A nanobody against the GSK3-beta interaction protein

We began with a nanobody that had no reliably modelled position on its target, the GSK3-beta interaction protein from Diptera. None of these binders was made or tested; all structures and binding effects were computed.

The starting nanobody was: QVQLVESGGGSVQAGGSLRLSCAASGRSISSYSMAWFRQAPGKERENVAVIVKIGSTTYYAESVKGRFTISRDNAKNTVYLQMNSLKPEDTAVYYCAAIEITNYNPSDIGVTLYWGQGTQVTVSS

The target was: MSSNLPHFDTASDSPEPLLEWQDEAAAIIKDVENHVKHIQISSKLQSSKTEIFLNLTTLEEATFCIRISTEGFQIVGQLYDTIGSNDNTAVTYETPYALLNSVSERYVQSFGNGLTAALEKLISNE

Co-folded model of the target and the binder:
């Protein structure tokens, strides 16, 4: 019922696949930006109807290039703006949170602090 | 829906180890992130460890990191807390909880909890 097709508005007057991926990437960046050192849409790797790329620096200062597509989230390189032949590109994550959990212990701790705060808030309101 | 029963509590000397188990019924634990909480006398209940359902990523309270390990066995529908290097301040009733995470945004995490009954852990100096 509440199928909601959320904020993807098919009546937009811009090319929908590029706008949808840019909007989706911007929403992801907003969600996680306080828990990483840097995350931004790649200005050098061209997006298309099927994909967009992000550059990520974790709190540990490790760098990654990430492909977002309908298949999910893949690490495609270990440097900004770079698509390598690393075997790790075979792993597809369902969410950006699962990807960050796999590559950044400090993101894991930051998420855990937020989760425990949410749990404590529920308990205190009992 | 999901029902949780903890076991494995007891008394142990400081420096010792205990392993808690949380047996689930009614629903599979593969559907939930799972957690252990504890409540010492006169204190509020606090989260000790979480294991997230996707990727089995774990989170620990700072006071137990490196000493406690949460794990799950979906085939046995059971979650475990291995507690090593126990200290008197770990004395508490330990509770298992199933967590239904309704929003994964780290700045606005939403959850619903389903609780077990608790098991007592006592650590003597």

Residues were numbered sequentially along each chain, without an antibody scheme. Each candidate added mutations to the parent, meaning the best nanobody so far.

The first candidate, Y104R, exchanged an aromatic ring in CDR3, with no known target partner, for a flexible, positively charged side chain. It ranked lower than the parent. Its placement was also uncertain, so contacts could not explain the loss.

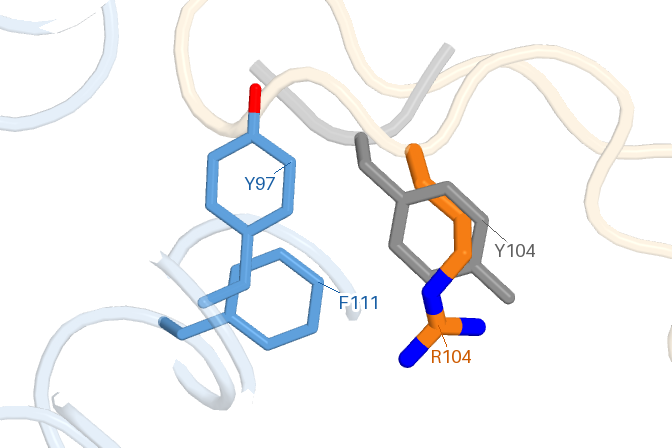
Y104R is shown with target Y97 and F111, with the old side chain gray, the new one orange and target residues blue. Here and below, any dashes link polar atoms that lie close in one sampled model; the text goes by what most predictions agree on, which may be fewer bonds.

Y59V+N105F replaced a CDR2 tyrosine with a small branched side chain and a polar CDR3 asparagine with a ring. Neither old residue had assignable contacts. The pair scored about level with the parent, settled into no clear position and was not kept.

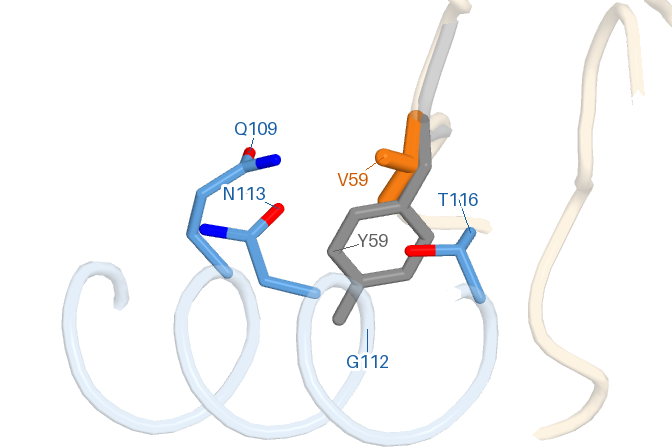
Y59V is shown with target Q109, G112, N113 and T116, the old binder overlaid on the new pose.

Y104F+L113F removed the tyrosine hydroxyl and made a leucine aromatic, both in the still unplaced CDR3. This candidate was predicted to bind more weakly, and the cost could not be assigned to either mutation.

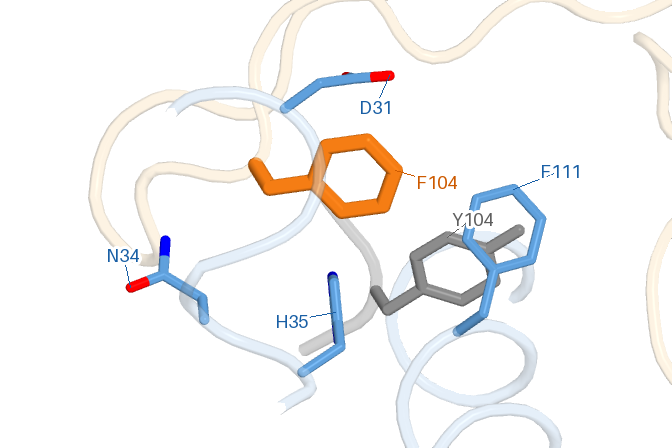
Y104F appears with target D31, N34, H35 and F111, the old binder overlaid on the new pose.

Y59F+I109Q took a hydroxyl from CDR2 and put a polar amide in place of a hydrophobic CDR3 side chain. It scored below the parent, with no dependable contacts before or after.

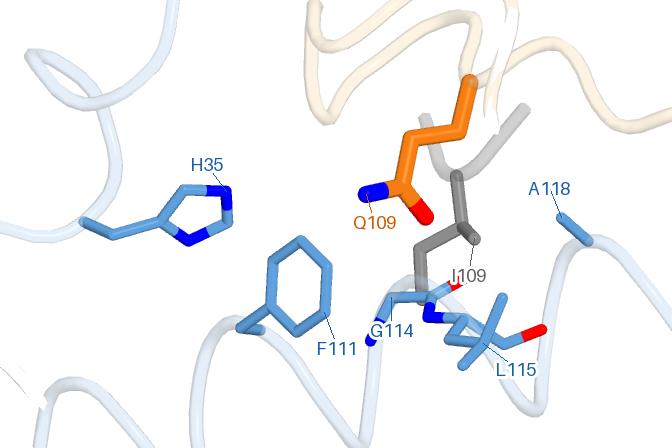
I109Q appears with target F111, G114, L115 and A118, the old binder overlaid on the new pose.

Next, P106F+L113T swapped a backbone-restraining proline for an aromatic residue and made position 113 smaller and more polar. Despite these substantial changes to CDR3, the ranking hardly moved, and the parent stayed.

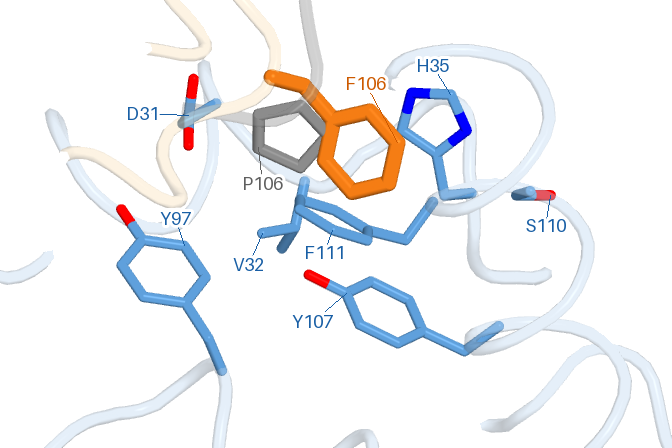
P106F is shown with target H35, Y97, Y107, S110 and F111.

I99V+N105W trimmed one CDR3 side chain by a carbon and gave another a bulky indole. The modelled interaction got weaker, with no trustworthy structure to say why.

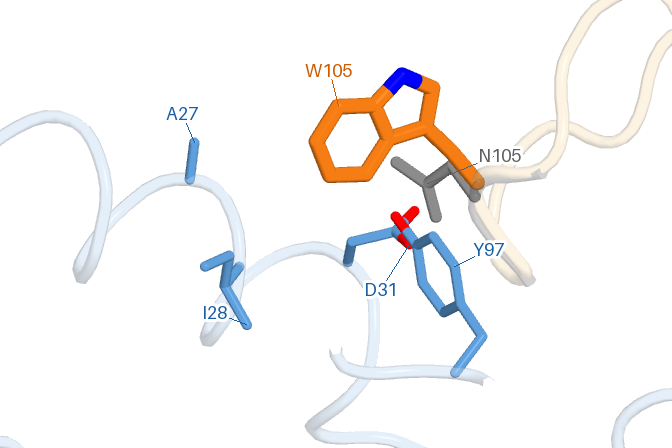
N105W is drawn with target A27, I28, D31 and Y97.

V111K put a long, positively charged lysine in place of a small hydrophobic CDR3 residue. It ranked lower. The charge may have been unwelcome, but neither residue had established contacts to support that guess.

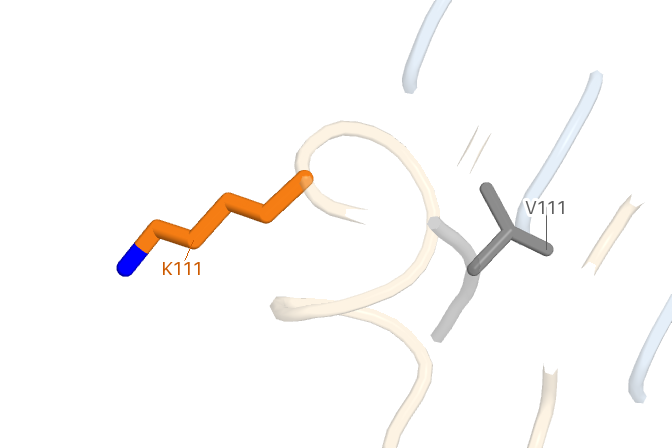
V111K is shown with the old binder overlaid on the new pose and no target residue near enough to draw.

I109F kept that CDR3 position hydrophobic while making it larger and flatter. It scored much like the parent and was set aside. The ring seemed tolerated, though the nanobody's placement remained unresolved.

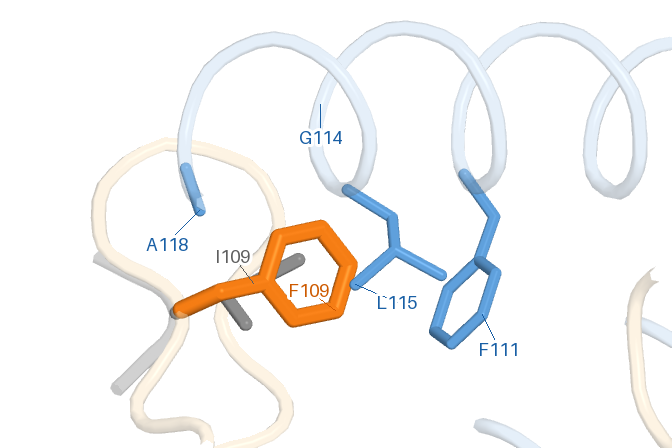
I109F appears with target F111, G114, L115 and A118.

I109L+V111W moved the branch point of one hydrophobic side chain and greatly enlarged another. Predicted binding weakened, and the added bulk brought no defined interface.

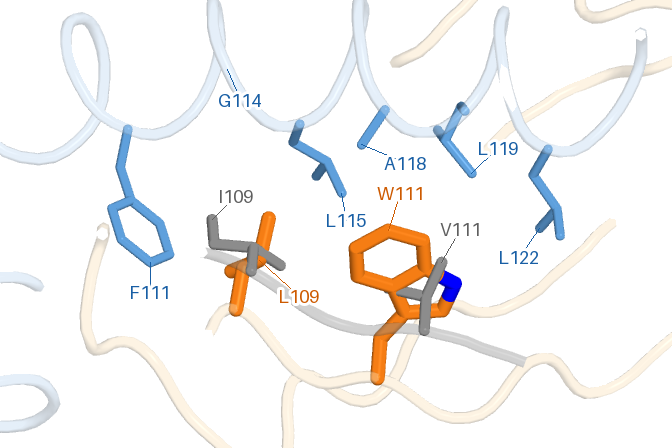
I109L+V111W is shown with target F111, L115, A118, L119 and L122.

I99T, at the start of CDR3, retained a branched side chain but shortened it and added a hydroxyl. It scored below the parent. Without reliable contacts, either size or polarity could have been responsible.

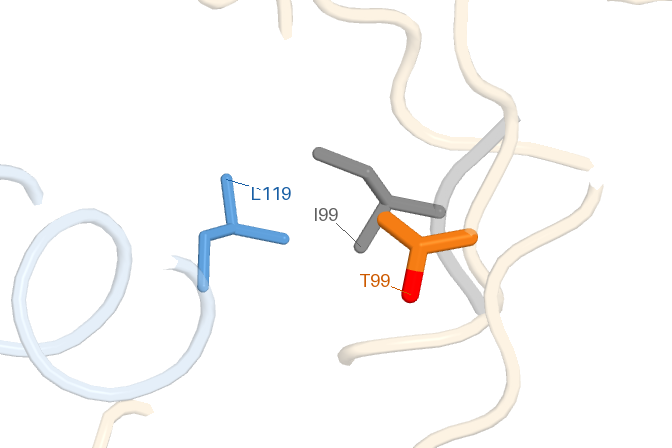
I99T appears with target L119, the old binder overlaid on the new pose.

Y59N+P106V replaced the CDR2 ring with a small amide and the CDR3 proline with valine. The ranking was essentially unchanged and the placement still doubtful, so neither mutation went forward.

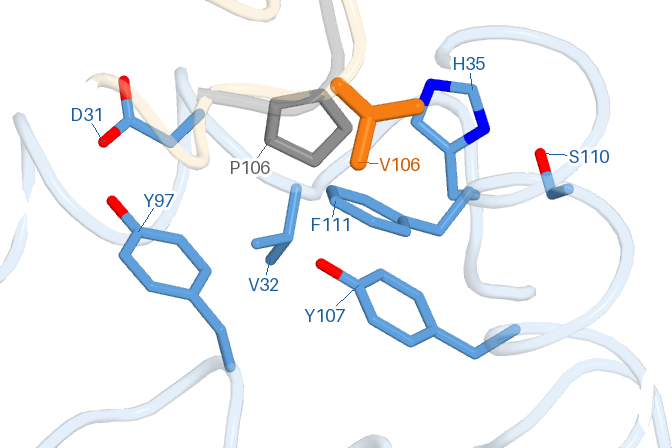
P106V is drawn with target H35, Y97, Y107, S110 and F111.

I99V then came alone, shortening the isoleucine without adding polarity. It ranked alongside the parent and was not kept. Since valine and threonine are similar in size, this suggested that polarity had hurt I99T. It also pointed to the tryptophan as the likelier liability in I99V+N105W.

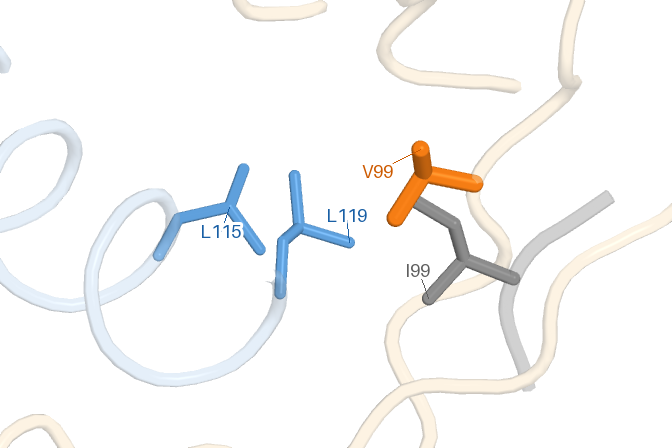
I99V is shown with target L115 and L119.

N105K+L113I added a positive charge to CDR3 and exchanged leucine for its isomer. Predicted binding stayed about the same, with no contacts to interpret. The starting design remained the parent.

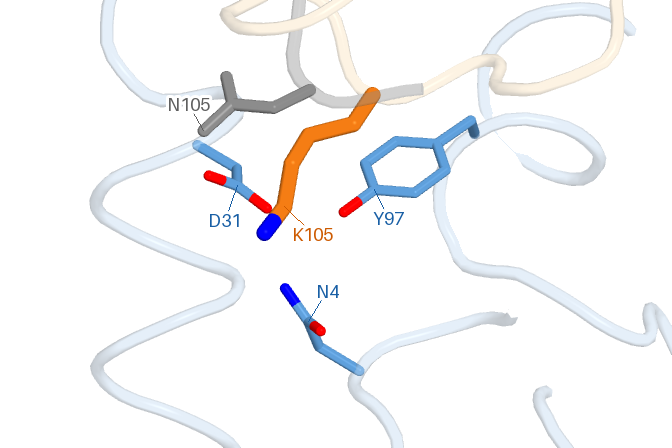
N105K appears with target N4, D31 and Y97.

Y59F, by itself, removed only the hydroxyl of the CDR2 tyrosine, whose partners were unknown. This candidate ranked higher and became the parent. The nanobody now had a credible position, with its F59 lying against target Q109, G112 and N113. Glycine leaves a helix surface open to a flat ring, but tyrosine has the same ring, so those contacts did not explain the gain. The result did suggest that the glutamine had been the burden in Y59F+I109Q.

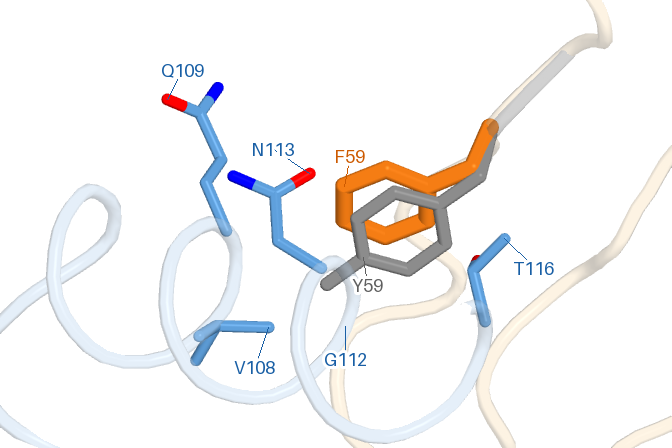
Y59F is shown with target Q109, G112 and N113, the old binder overlaid on the new pose.

On that parent, S107D+I109V changed two CDR3 residues. Binder S107 had made a hydrogen bond to the backbone of target D31, while binder I109 had rested against target F111, G114, L115 and A118. The candidate was predicted to bind more tightly, and both mutations were carried forward.

The new D107 formed hydrogen bonds with target loop residues N34 and H35 and also leaned on H35. The smaller V109 kept all the isoleucine's partners. Elsewhere, binder V52 gained contact with target F111, and binder P106 left target Y97 for Y107 and S110. Binder F59 lost target Q109, and binder N105 lost its hydrogen bond to target D31. A carboxylate is a good acceptor for asparagine and histidine donors, so aspartate may have anchored the loop better, although the two mutations were never separated.

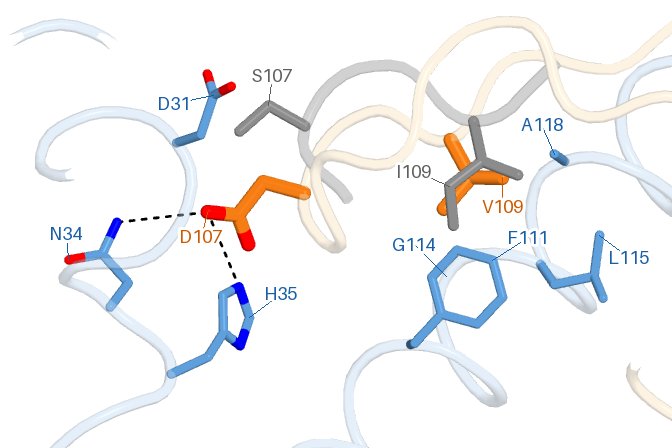
S107D+I109V is drawn with target D31, N34, H35, F111, G114, L115 and A118.

K53E+F59Y reversed a charge in CDR2 and restored the tyrosine. Binder K53 had had no persistent target contact, and F59 had touched target G112. The modelled interaction got much stronger, and this candidate became the parent.

Binder Y59 now lay against target V108 and G112 and made a hydrogen bond to the V108 backbone, while binder V52 lost its contact with target F111. Perhaps the hydroxyl, unhelpful in the starting design, found a partner once the other mutations were present. E53 made no lasting contact either, but it could have acted through longer-range electrostatics or loop shape, so neither mutation could take sole credit.

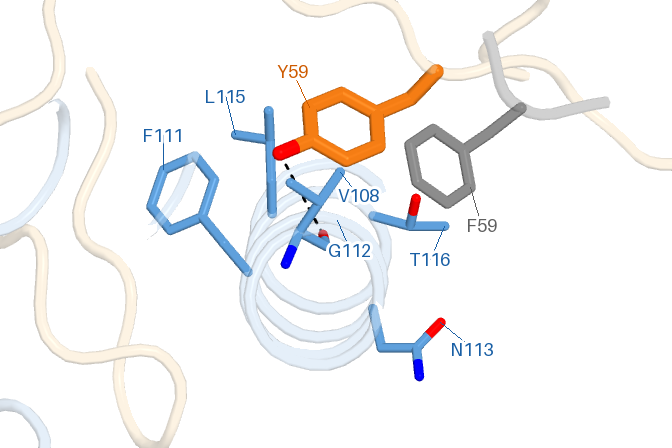
F59Y appears with target V108, F111, G112 and N113.

Y59F+N105Y removed that hydroxyl again and put an aromatic ring into CDR3. In the parent, Y59 had touched target V108 and G112 and bonded to the V108 backbone, and N105 had rested on target D31. The candidate scored far below the parent and was dropped.

F59 still touched both target residues but could not make the hydrogen bond, and Y105 still met target D31. Binder I54 lost target A98, and binder P106 lost target S110. The missing hydrogen bond was a plausible cause, but Y59F had helped earlier, and the larger residue at 105 might also have disturbed the fit.

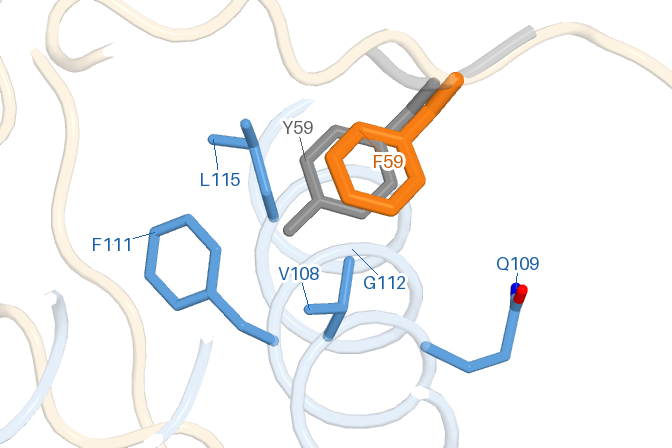
Y59F is drawn with target V108, Q109, F111, G112 and L115.

The best design overall was therefore K53E+S107D+I109V, with position 59 back at its original tyrosine. It ranked far higher than the start, and its interface was predicted with moderate confidence.

Its sequence was: QVQLVESGGGSVQAGGSLRLSCAASGRSISSYSMAWFRQAPGKERENVAVIVEIGSTTYYAESVKGRFTISRDNAKNTVYLQMNSLKPEDTAVYYCAAIEITNYNPDDVGVTLYWGQGTQVTVSS

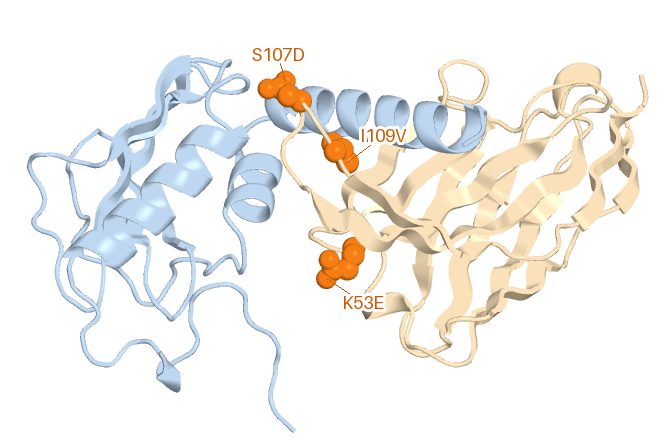
The whole final complex is shown with the target pale blue, the binder pale orange and side chains that differ from the start as orange spheres.

So what did this target want from a binder? The predictions favored hydrophobic side chains along its helical surface. Binder I101, Y104, P106 and V109 gathered around target F111, and binder V109 and V111 covered target A118. Binder I99 and L113 met target L119, while framework residues F37, R45 and W115 reached target I123. Valine sufficed at binder position 109, and in the starting design phenylalanine added nothing there.

Beside that patch, the predictions favored two polar anchors: an aspartate at binder 107 for target N34 and H35, and a tyrosine at binder 59 for the backbone of target V108. Each gained its place in a pair, the aspartate with V109 and the tyrosine with E53, so the evidence supported keeping those pairs together. In the starting design, the predictions disfavored positive charge at binder 104 or 111, threonine at 99 and probably glutamine at 109. No candidate with an aromatic residue at binder 105 ranked higher, although each of those carried a second mutation.